Mutating an antibody against a polymerase nucleotidyl transferase domain-containing protein

The target, a polymerase nucleotidyl transferase domain-containing protein or one domain of it: MTKIEKIKTRLREQVSYLKKQYHIKTLGIFGSYVRGEETPNSDLDILVEFESEYHFGLLTFCRLENYLSDLLGVQVDLVMKDSLKPKIGEQILSEVIYL

The starting antibody Fv: VH: EVQLQQSGAELVKPGASVKLSCTASGFDYDHYLLHWVKQRPEQGLEWIGRIDTGKGTTKYDPKFQGKATITADTSSNTAYLQLSSLTSEDTAVYYCARIMSDSYWGQGTTLTVSS VL: DIVLTQSQKFMSTSVGDRVSVTCKASQNIGIALAWYQQKPGQSPKALIYSASIRQSGVPDRFTGSGSGTDFTLTISNVQSEDLAEYFCQQAAGFPRTFGGGTKLEIK

A model of the two together, with the target as the first chain:
């Protein structure tokens, strides 16, 4: 099983728990791991969209990122969909694999 | 088949430094998050810090800043914990570990600091 | 720091019983909690991650529950080999922290 397939499997096992616990609307992976271009220096890029418009705290966001990093055993770079700049956002949305 | 093999027991004098090792085998990839944990009977388990073995970037519990230095050598799949200025408080069993869904713990290395 | 409190330091039980080990977090950690078993003279062994998901090879008599601040490890049909210390550990914040442990004794 490839590294990306293992990551997808582990995230899919968690997806209902994560959506319920963190009010997540959508969760996906993107970036070098999806393109098969990851290096030892690469982070795992995860795109998240929350159901609430509240920033329910930078602390909660950081804790979700830390948790996902330990869960998957690799450094995660958690990105809010709502924070994407238009040009970069188009690139990310064209490659994202939603879970 | 995945294993974390740690270096053998150490007996050292106060004021010295020691470097403990943890070698990973059976993984399909060359970078991961690796944690170091200290265990003493009366103080339980204490997280020292972690390293991204690919980037070499680290995070530490503030209590271990200046005491512990975590490094990794990707070519040998080995991580290291260096402890400096040893005192009797550093006498403990030290574990390397991966946590959460990919959880594996080394067998532990006993460090004894004796005057 | 996120403090994890295991209020029962010692528990005594008999083979076949059901026991519950509790862990309370000082802050909301969602489901970022793991349970470990440590038998005398051995390294910790993971039982549960993400509060309720069993590690591969762990018997289904071990169940984890809870979220937020209150978590429970339940051991149904206790066996003699379950003699161990049980720890919770959080993966929500830095530093990572552990509970103080609960020693389970079998009569």
């Amino acid at each position: 099983m490839t590294k990306i397939e293992k990551i997808k499997t582990r995230l899919r096992e968690q997806v209902s728990y994560l959506k319920k616990q963190y009010h997540i609307k959508t969760l996906g992976i993107f970036g070098s791991y999806v393109r098969g271009e990851e290096t030892p220096n690469s982070d795992l890029d995860i795109l998240v969209e929350f159901e609430s418009e509240y920033h329910f705290g930078l602390l909660t966001f950081c804790r979700l990122e830390n948790y996902l990093s330990d869960l998957l055993g690799v450094q995660v770079d958690l990105v809010m969909k709502d924070s994407l700049k238009p040009k970069i956002g188009e690139q990310i949305l064209s490659e994202v694999i939603y879970l | 088949e995945v294993q974390l093999q740690q270096s053998g027991a150490e007996l050292v004098k106060p004021g010295a430094s020691v470097k403990l090792s943890c070698t990973a085998s059976g993984f399909d990839y060359d970078h991961y998050l690796l944690h170091w944990v200290k265990q003493r009977p009366e103080q339980g388990l204490e997280w020292i810090g972690r390293i991204d073995t690919g980037k070499g970037t680290t995070k530490y519990d503030p209590k271990f800043q200046g005491k512990a230095t975590i490094t990794a050598d990707t070519s040998s799949n080995t991580a290291y914990l260096q402890l400096s200025s040893l005192t009797s408080e550093d006498t403990a069993v030290y574990y390397c570990a991966r946590i959460m869904s990919d959880s594996y713990w080394g067998q532990g290395t006993t460090l004894t600091v004796s005057s | 720091d996120i403090v994890l409190t295991q209020s029962q330091k010692f528990m005594s039980t008999s083979v076949g019983d059901r026991v519950s080990v509790t862990c309370k977090a000082s802050q909301n950690i969602g489901i970022a909690l793991a349970w470990y078993q440590q038998k005398p003279g051995q390294s910790p062994k993971a039982l549960i991650y993400s509060a309720s998901i069993r590690q591969s090879g762990v018997p289904d008599r071990f169940t984890g529950s809870g979220s937020g601040t209150d978590f429970t490890l339940t051991i149904s049909n206790v066996q003699s080999e379950d003699l161990a210390e049980y720890f919770c550990q959080q993966a929500a914040g830095f530093p990572r922290t552990f509970g103080g442990g609960t020693k389970l004794e079998i009569k």

Antibody residues carry HC or LC for heavy or light chain, and unlabelled residues are the target's. Numbering runs sequentially along each chain.

The site is mostly helical. The HC meets K3 and R10 and the loops around P40 and G73. The LC covers the stretches from Q14 to Q21 and R63 to L71, and both chains reach D70.

Every structure here, and every gain, loss or tie, is a computed estimate, not a measurement. Each design is compared with the template, the best design so far.

What does HC D102T do? The aspartate, in CDR-H3, forms a salt bridge with R10.

Result: The design is more likely to bind, by the model, and becomes the template. Threonine packs on R10, and HC Y29 gains a hydrogen bond to the L72 backbone and contact with V74, though some LC contacts with R63 and N66 go. Closer HC seating may outweigh the lost charge pair.

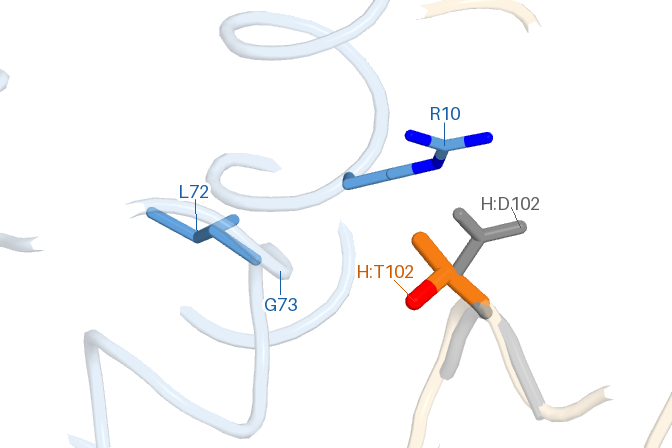
HC D102T near R10, L72 and G73, with the old side chain gray, the new one orange and target residues blue. Throughout, dashed lines are the polar contacts of just the one model drawn; the text follows the consensus of the predictions, so the two can differ.

How do HC R50L and LC G93P fare together? The CDR-H2 arginine pairs with D70 and hydrogen-bonds to Q75, while the CDR-L3 glycine only grazes R63.

Result: The pair is inferior by the score. Proline packs on R63, but leucine finds no stable partner. Losing the arginine's polar contacts is a plausible cost, although proline may also strain its loop.

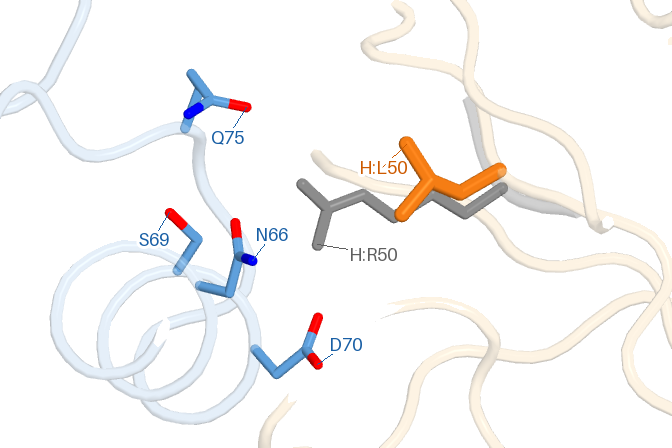
HC R50L with N66, S69, D70 and Q75.

What about LC Y49E with LC S50F? The framework tyrosine rests on L71, and the CDR-L2 serine hydrogen-bonds to Q14 and Y67.

Result: This is computed to be strongly unfavorable, and the model cannot place the antibody reliably. A charge beside greasy L71 could be responsible, as could a bulky ring replacing a small hydroxyl.

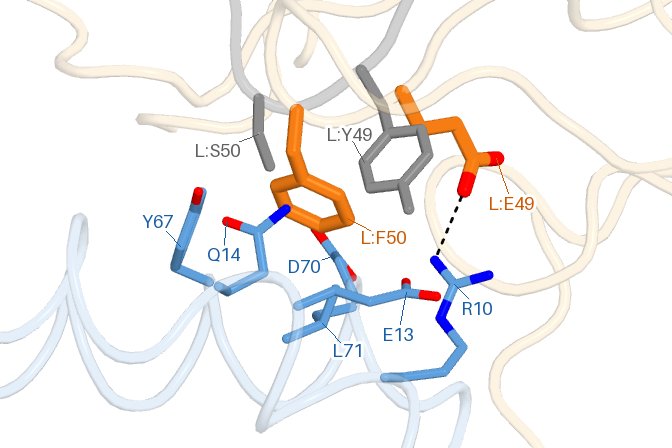
LC Y49E and LC S50F among R10, Q14, Y67 and L71.

What happens with HC K55I and LC N28Y? The CDR-H2 lysine lies against N41 and forms a salt bridge with D43. The CDR-L1 asparagine bonds to R63 through its backbone.

Result: Binding is far less likely, by the model, and no dependable pose emerges. Both mutations put greasier side chains beside polar partners, but their effects cannot be separated.

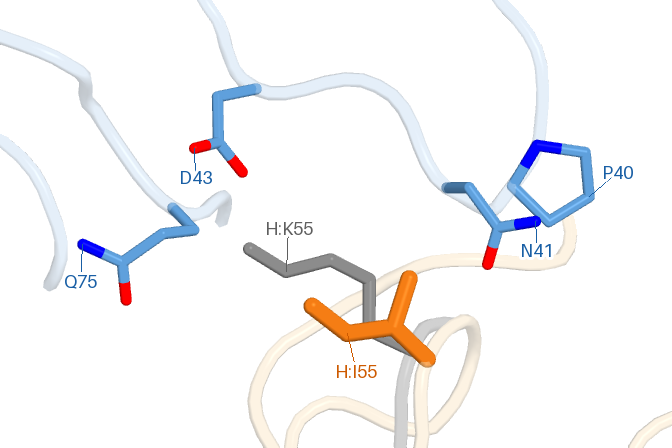
HC K55I overlaid on the template's pose, near P40, N41 and D43.

What does LC G30F change? This CDR-L1 glycine scarcely reaches Q21.

Result: The mutation is computed to be favorable and joins the template. The ring packs against Y22, F56 and T60, probably covering a largely hydrophobic patch that glycine leaves bare. Next door, LC I31 gains contact with Q21.

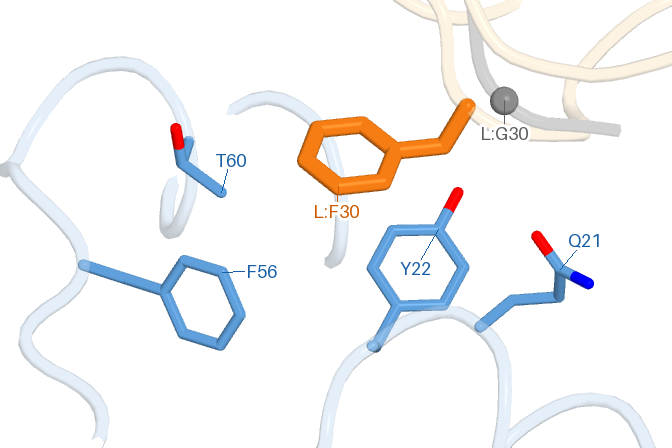
LC G30F with Q21, Y22, F56 and T60.

How about HC D28W plus HC R50G? The CDR-H1 aspartate pairs with R10, lies against K6 and bonds to it through its backbone. The arginine engages D70 and Q75.

Result: By the score, the design is far inferior. Tryptophan packs on K3 and K6, glycine holds nothing steadily, and HC Y29 loses I7, L72 and G73. Giving up charge pairing at both positions probably loosens the HC, though neither mutation is isolated.

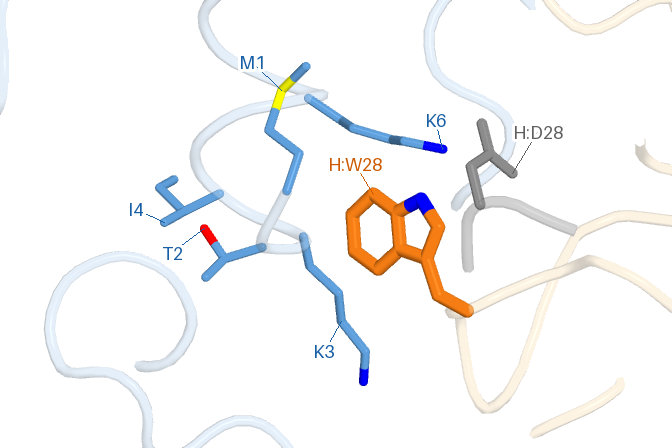
HC D28W near K3, I4 and K6, with the template overlaid on the new pose.

What comes of HC Y32F with HC I99V? The CDR-H1 tyrosine just brushes G73, and the CDR-H3 isoleucine packs on D70.

Result: The model finds binding much less likely and settles on no trustworthy pose. Only a hydroxyl and a methyl group are removed, and the contacts do not explain so large an effect.

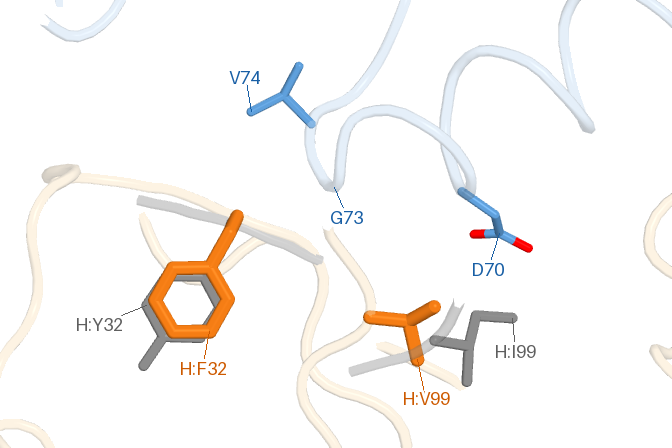
HC Y32F and HC I99V overlaid on the template's pose, by D70, G73 and V74.

What is the effect of LC A32L? The CDR-L1 alanine sits against Y67.

Result: It is computed to be unfavorable. Leucine still packs on Y67 and LC Y49 gains a bond to E13, but HC D28 loses its bond to K6, HC R50 loses Q75 and LC I2 loses R63. The extra bulk may shift the whole antibody.

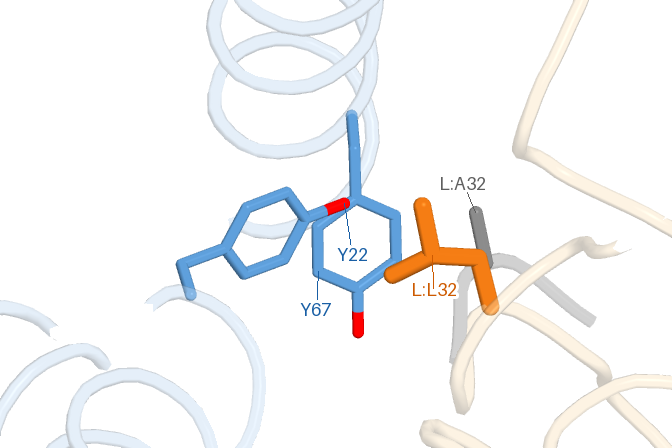
LC A32L beside Y22 and Y67.

What does HC K55G do? The lysine again starts out touching N41 and paired with D43.

Result: The score is essentially unchanged, and the template stays. Glycine makes a backbone-to-backbone hydrogen bond with P40, perhaps offsetting the lost salt bridge. The lysine seems dispensable, so the earlier drop with HC K55I more likely reflects isoleucine itself or LC N28Y.

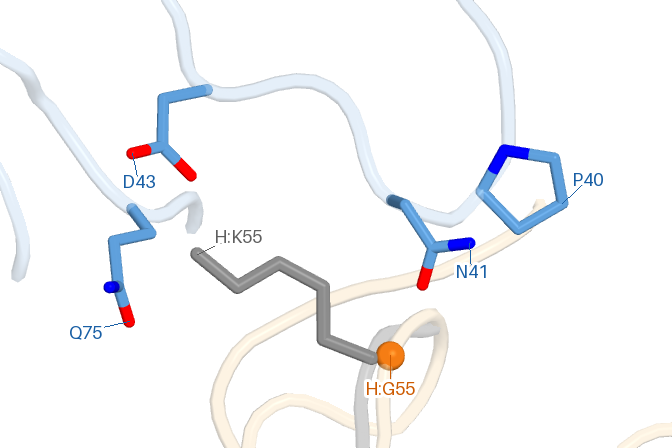
HC K55G with P40, N41, D43 and Q75.

How do HC Y29F and LC S50A fare? The CDR-H1 tyrosine packs on K3, I7, G73 and V74 and hydrogen-bonds to R10 and the L72 backbone. The serine bonds to Q14 and Y67, and through its backbone to Y17.

Result: The pair is computed to be highly unfavorable, leaving the pose uncertain. Each mutation removes a hydroxyl from a hydrogen-bonding residue, and either loss could be the cause.

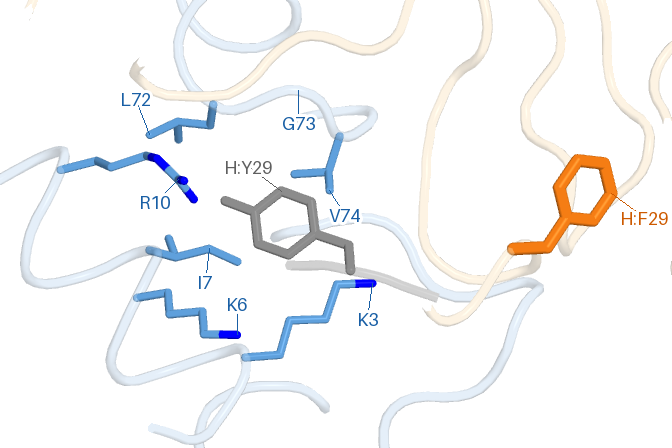
HC Y29F overlaid on the template's pose, among K3, I7, R10, L72, G73 and V74.

What if LC F30I and LC I31F swap neighboring CDR-L1 side chains? The phenylalanine covers Y22, F56 and T60, and the isoleucine touches Y17, Q21, Y22 and Y67.

Result: The swap is less likely to bind, by the model. The relocated ring adds L18, but isoleucine at LC 30 reaches only Q21 and Y22, and LC S50 and LC S52 lose bonds to Y17. Uncovering F56 and T60 may be part of the cost.

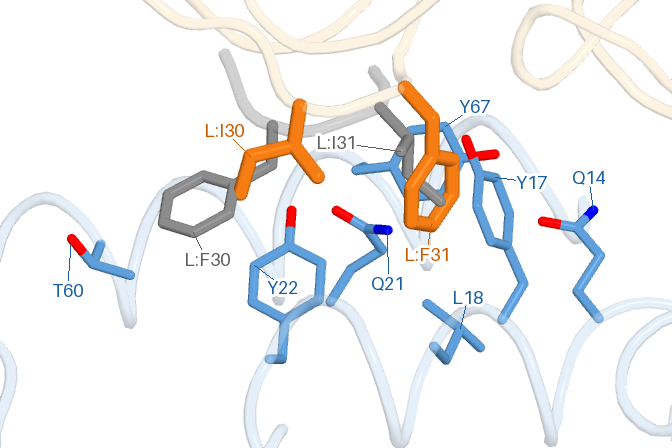
LC F30I and LC I31F with Y17, L18, Q21, Y22, T60 and Y67.

What about LC I29V with LC A92G? The CDR-L1 isoleucine hardly touches Y22. The CDR-L3 alanine packs on R63, and its backbone bonds to N66.

Result: The design is superior by the score, and both mutations carry forward. Valine remains marginal, glycine keeps the N66 bond, and LC I31 gains L18. Packing on R63 goes, as do the links from HC H35 and HC R50 to D70 and from LC S50 to Y17. Smaller residues may let the loops settle, but the contacts give no clear explanation.

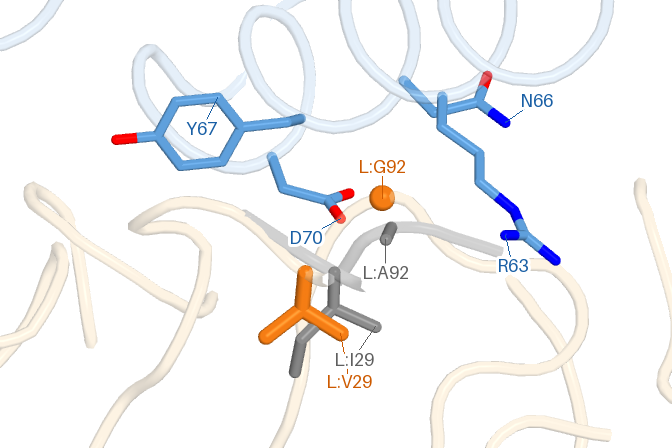
LC I29V and LC A92G near R63, N66, Y67 and D70.

What follows from HC T58P and LC I53T? The CDR-H2 threonine has no lasting target contact, and the CDR-L2 isoleucine packs on Q14.

Result: By the model, binding is more likely, and this becomes the template. LC T53 hydrogen-bonds to Q14, plausibly suiting that amide better, while LC I31 loses L18. Proline makes no steady contact but might stiffen its loop, so neither mutation can claim sole credit.

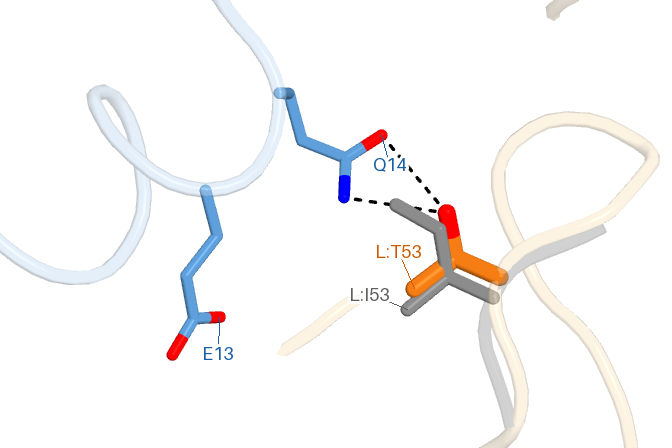
LC I53T beside E13 and Q14.

What does HC S101K bring? This CDR-H3 serine packs on L71 and bonds to its backbone through both main chain and hydroxyl.

Result: The mutation is computed to be very unfavorable. Lysine packs on R10 and L71 and forms a salt bridge with E13, but the bonds to L71 vanish, as does the HC H31 backbone bond to K3. An added charge pair apparently cannot replace a snug, hydrogen-bonded fit.

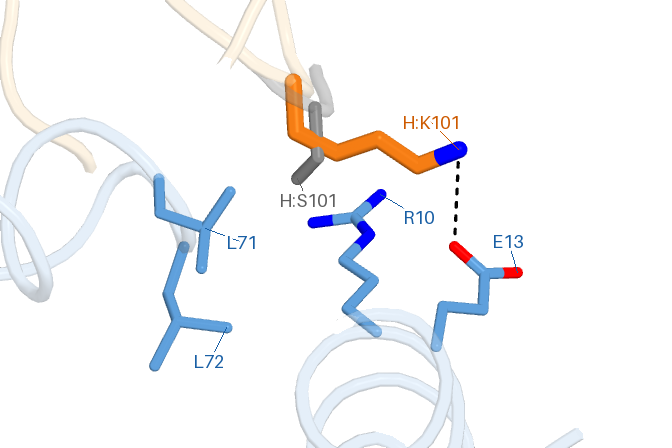
HC S101K with R10, E13, L71 and L72.

How does LC S52D fare? The CDR-L2 serine makes only glancing contact with Y17.

Result: It is computed to be about neutral and is not kept. Aspartate packs on Y17, while HC S101 loses its main-chain bond to L71. These changes may cancel.

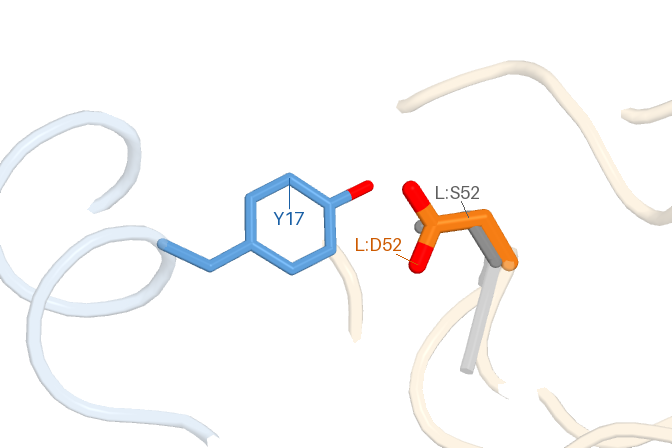
LC S52D beside Y17.

What happens with HC T102Q and LC R96Y? The threonine packs on R10, and the CDR-L3 arginine forms a salt bridge with D70.

Result: The score rates the pair as far inferior. Glutamine still touches R10, while tyrosine packs on D70 and hydrogen-bonds to it. Other contacts reshuffle: HC L33 and HC H35 gain D70, but HC Y29 loses I7 and HC H31 loses its backbone bond to K3. Leaving D70 without its positive partner is a likely cost.

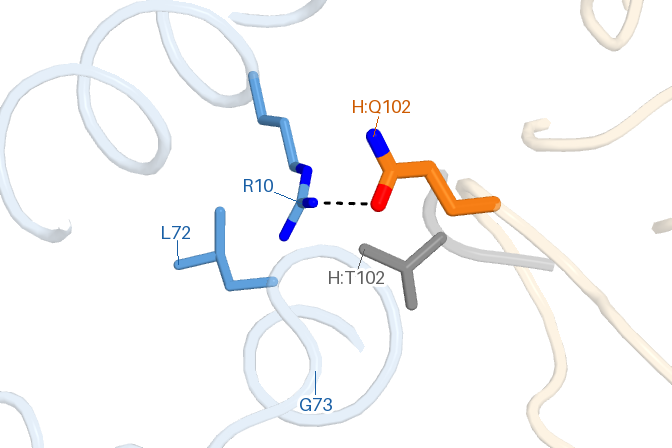
HC T102Q near R10, L72 and G73.

And LC I31L with LC R96Y? The isoleucine touches Y17, Q21, Y22 and Y67, and the arginine pairs with D70.

Result: This design is much less likely to bind, by the model. Leucine keeps only Y17 and Q21. Tyrosine bonds to D70, and HC R50 regains its salt bridge there without rescuing the design. Both designs with LC R96Y drop sharply, which implicates it, although it never appears alone.

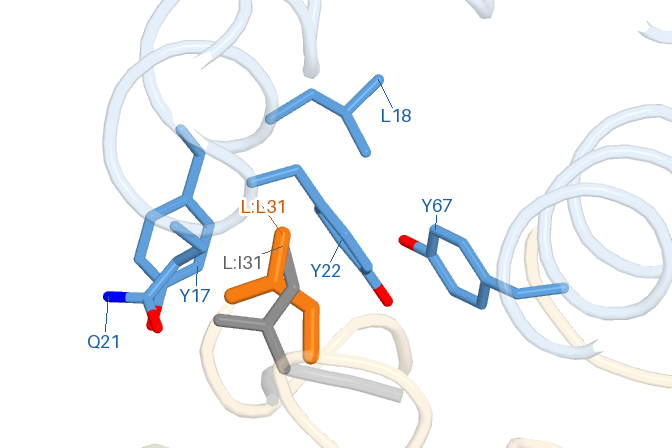
LC I31L with Y17, L18, Q21, Y22 and Y67.

The best design overall carries HC T58P, HC D102T, LC I29V, LC G30F, LC I53T and LC A92G. It is far superior to the start by the score, and its interface is predicted with confidence.

Its sequence: VH: EVQLQQSGAELVKPGASVKLSCTASGFDYDHYLLHWVKQRPEQGLEWIGRIDTGKGTPKYDPKFQGKATITADTSSNTAYLQLSSLTSEDTAVYYCARIMSTSYWGQGTTLTVSS VL: DIVLTQSQKFMSTSVGDRVSVTCKASQNVFIALAWYQQKPGQSPKALIYSASTRQSGVPDRFTGSGSGTDFTLTISNVQSEDLAEYFCQQAGGFPRTFGGGTKLEIK

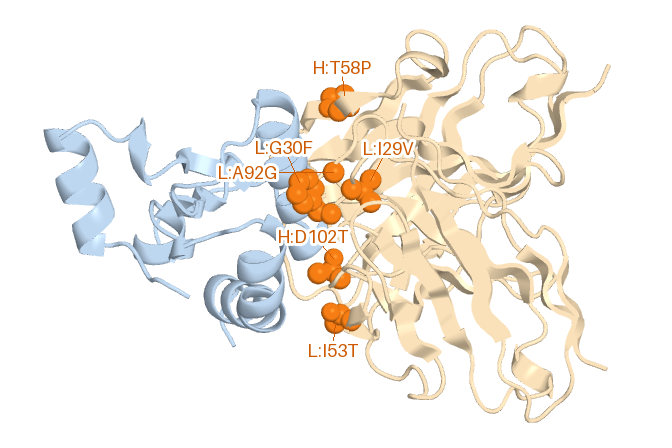
The final complex, with the target pale blue, the antibody pale orange and the mutated side chains as orange spheres.

So what does this target want? The predictions favor an aromatic ring at LC 30 over Y22, F56 and T60, and a small residue at LC 32 against Y67. In CDR-H3 they favor serine at HC 101, bonded to the L71 backbone, and threonine over aspartate at HC 102 beside R10.

Evidence from paired mutations is less certain. It supports keeping LC R96 on D70, HC R50 near Q75, HC D28 on R10, isoleucine at LC 31, LC Y49 on L71, and the hydroxyls of HC Y29 and LC S50. Threonine at LC 53 and glycine at LC 92 also appear to suit the site, while HC 55 and LC 52 each tolerate a substitution.

The predictions argue against adding bulk where a small residue already fits and against stripping D70 of its positive partner. Even conservative swaps deserve caution, and a new salt bridge is no sure gain if it displaces hydrogen bonds to the target's backbone.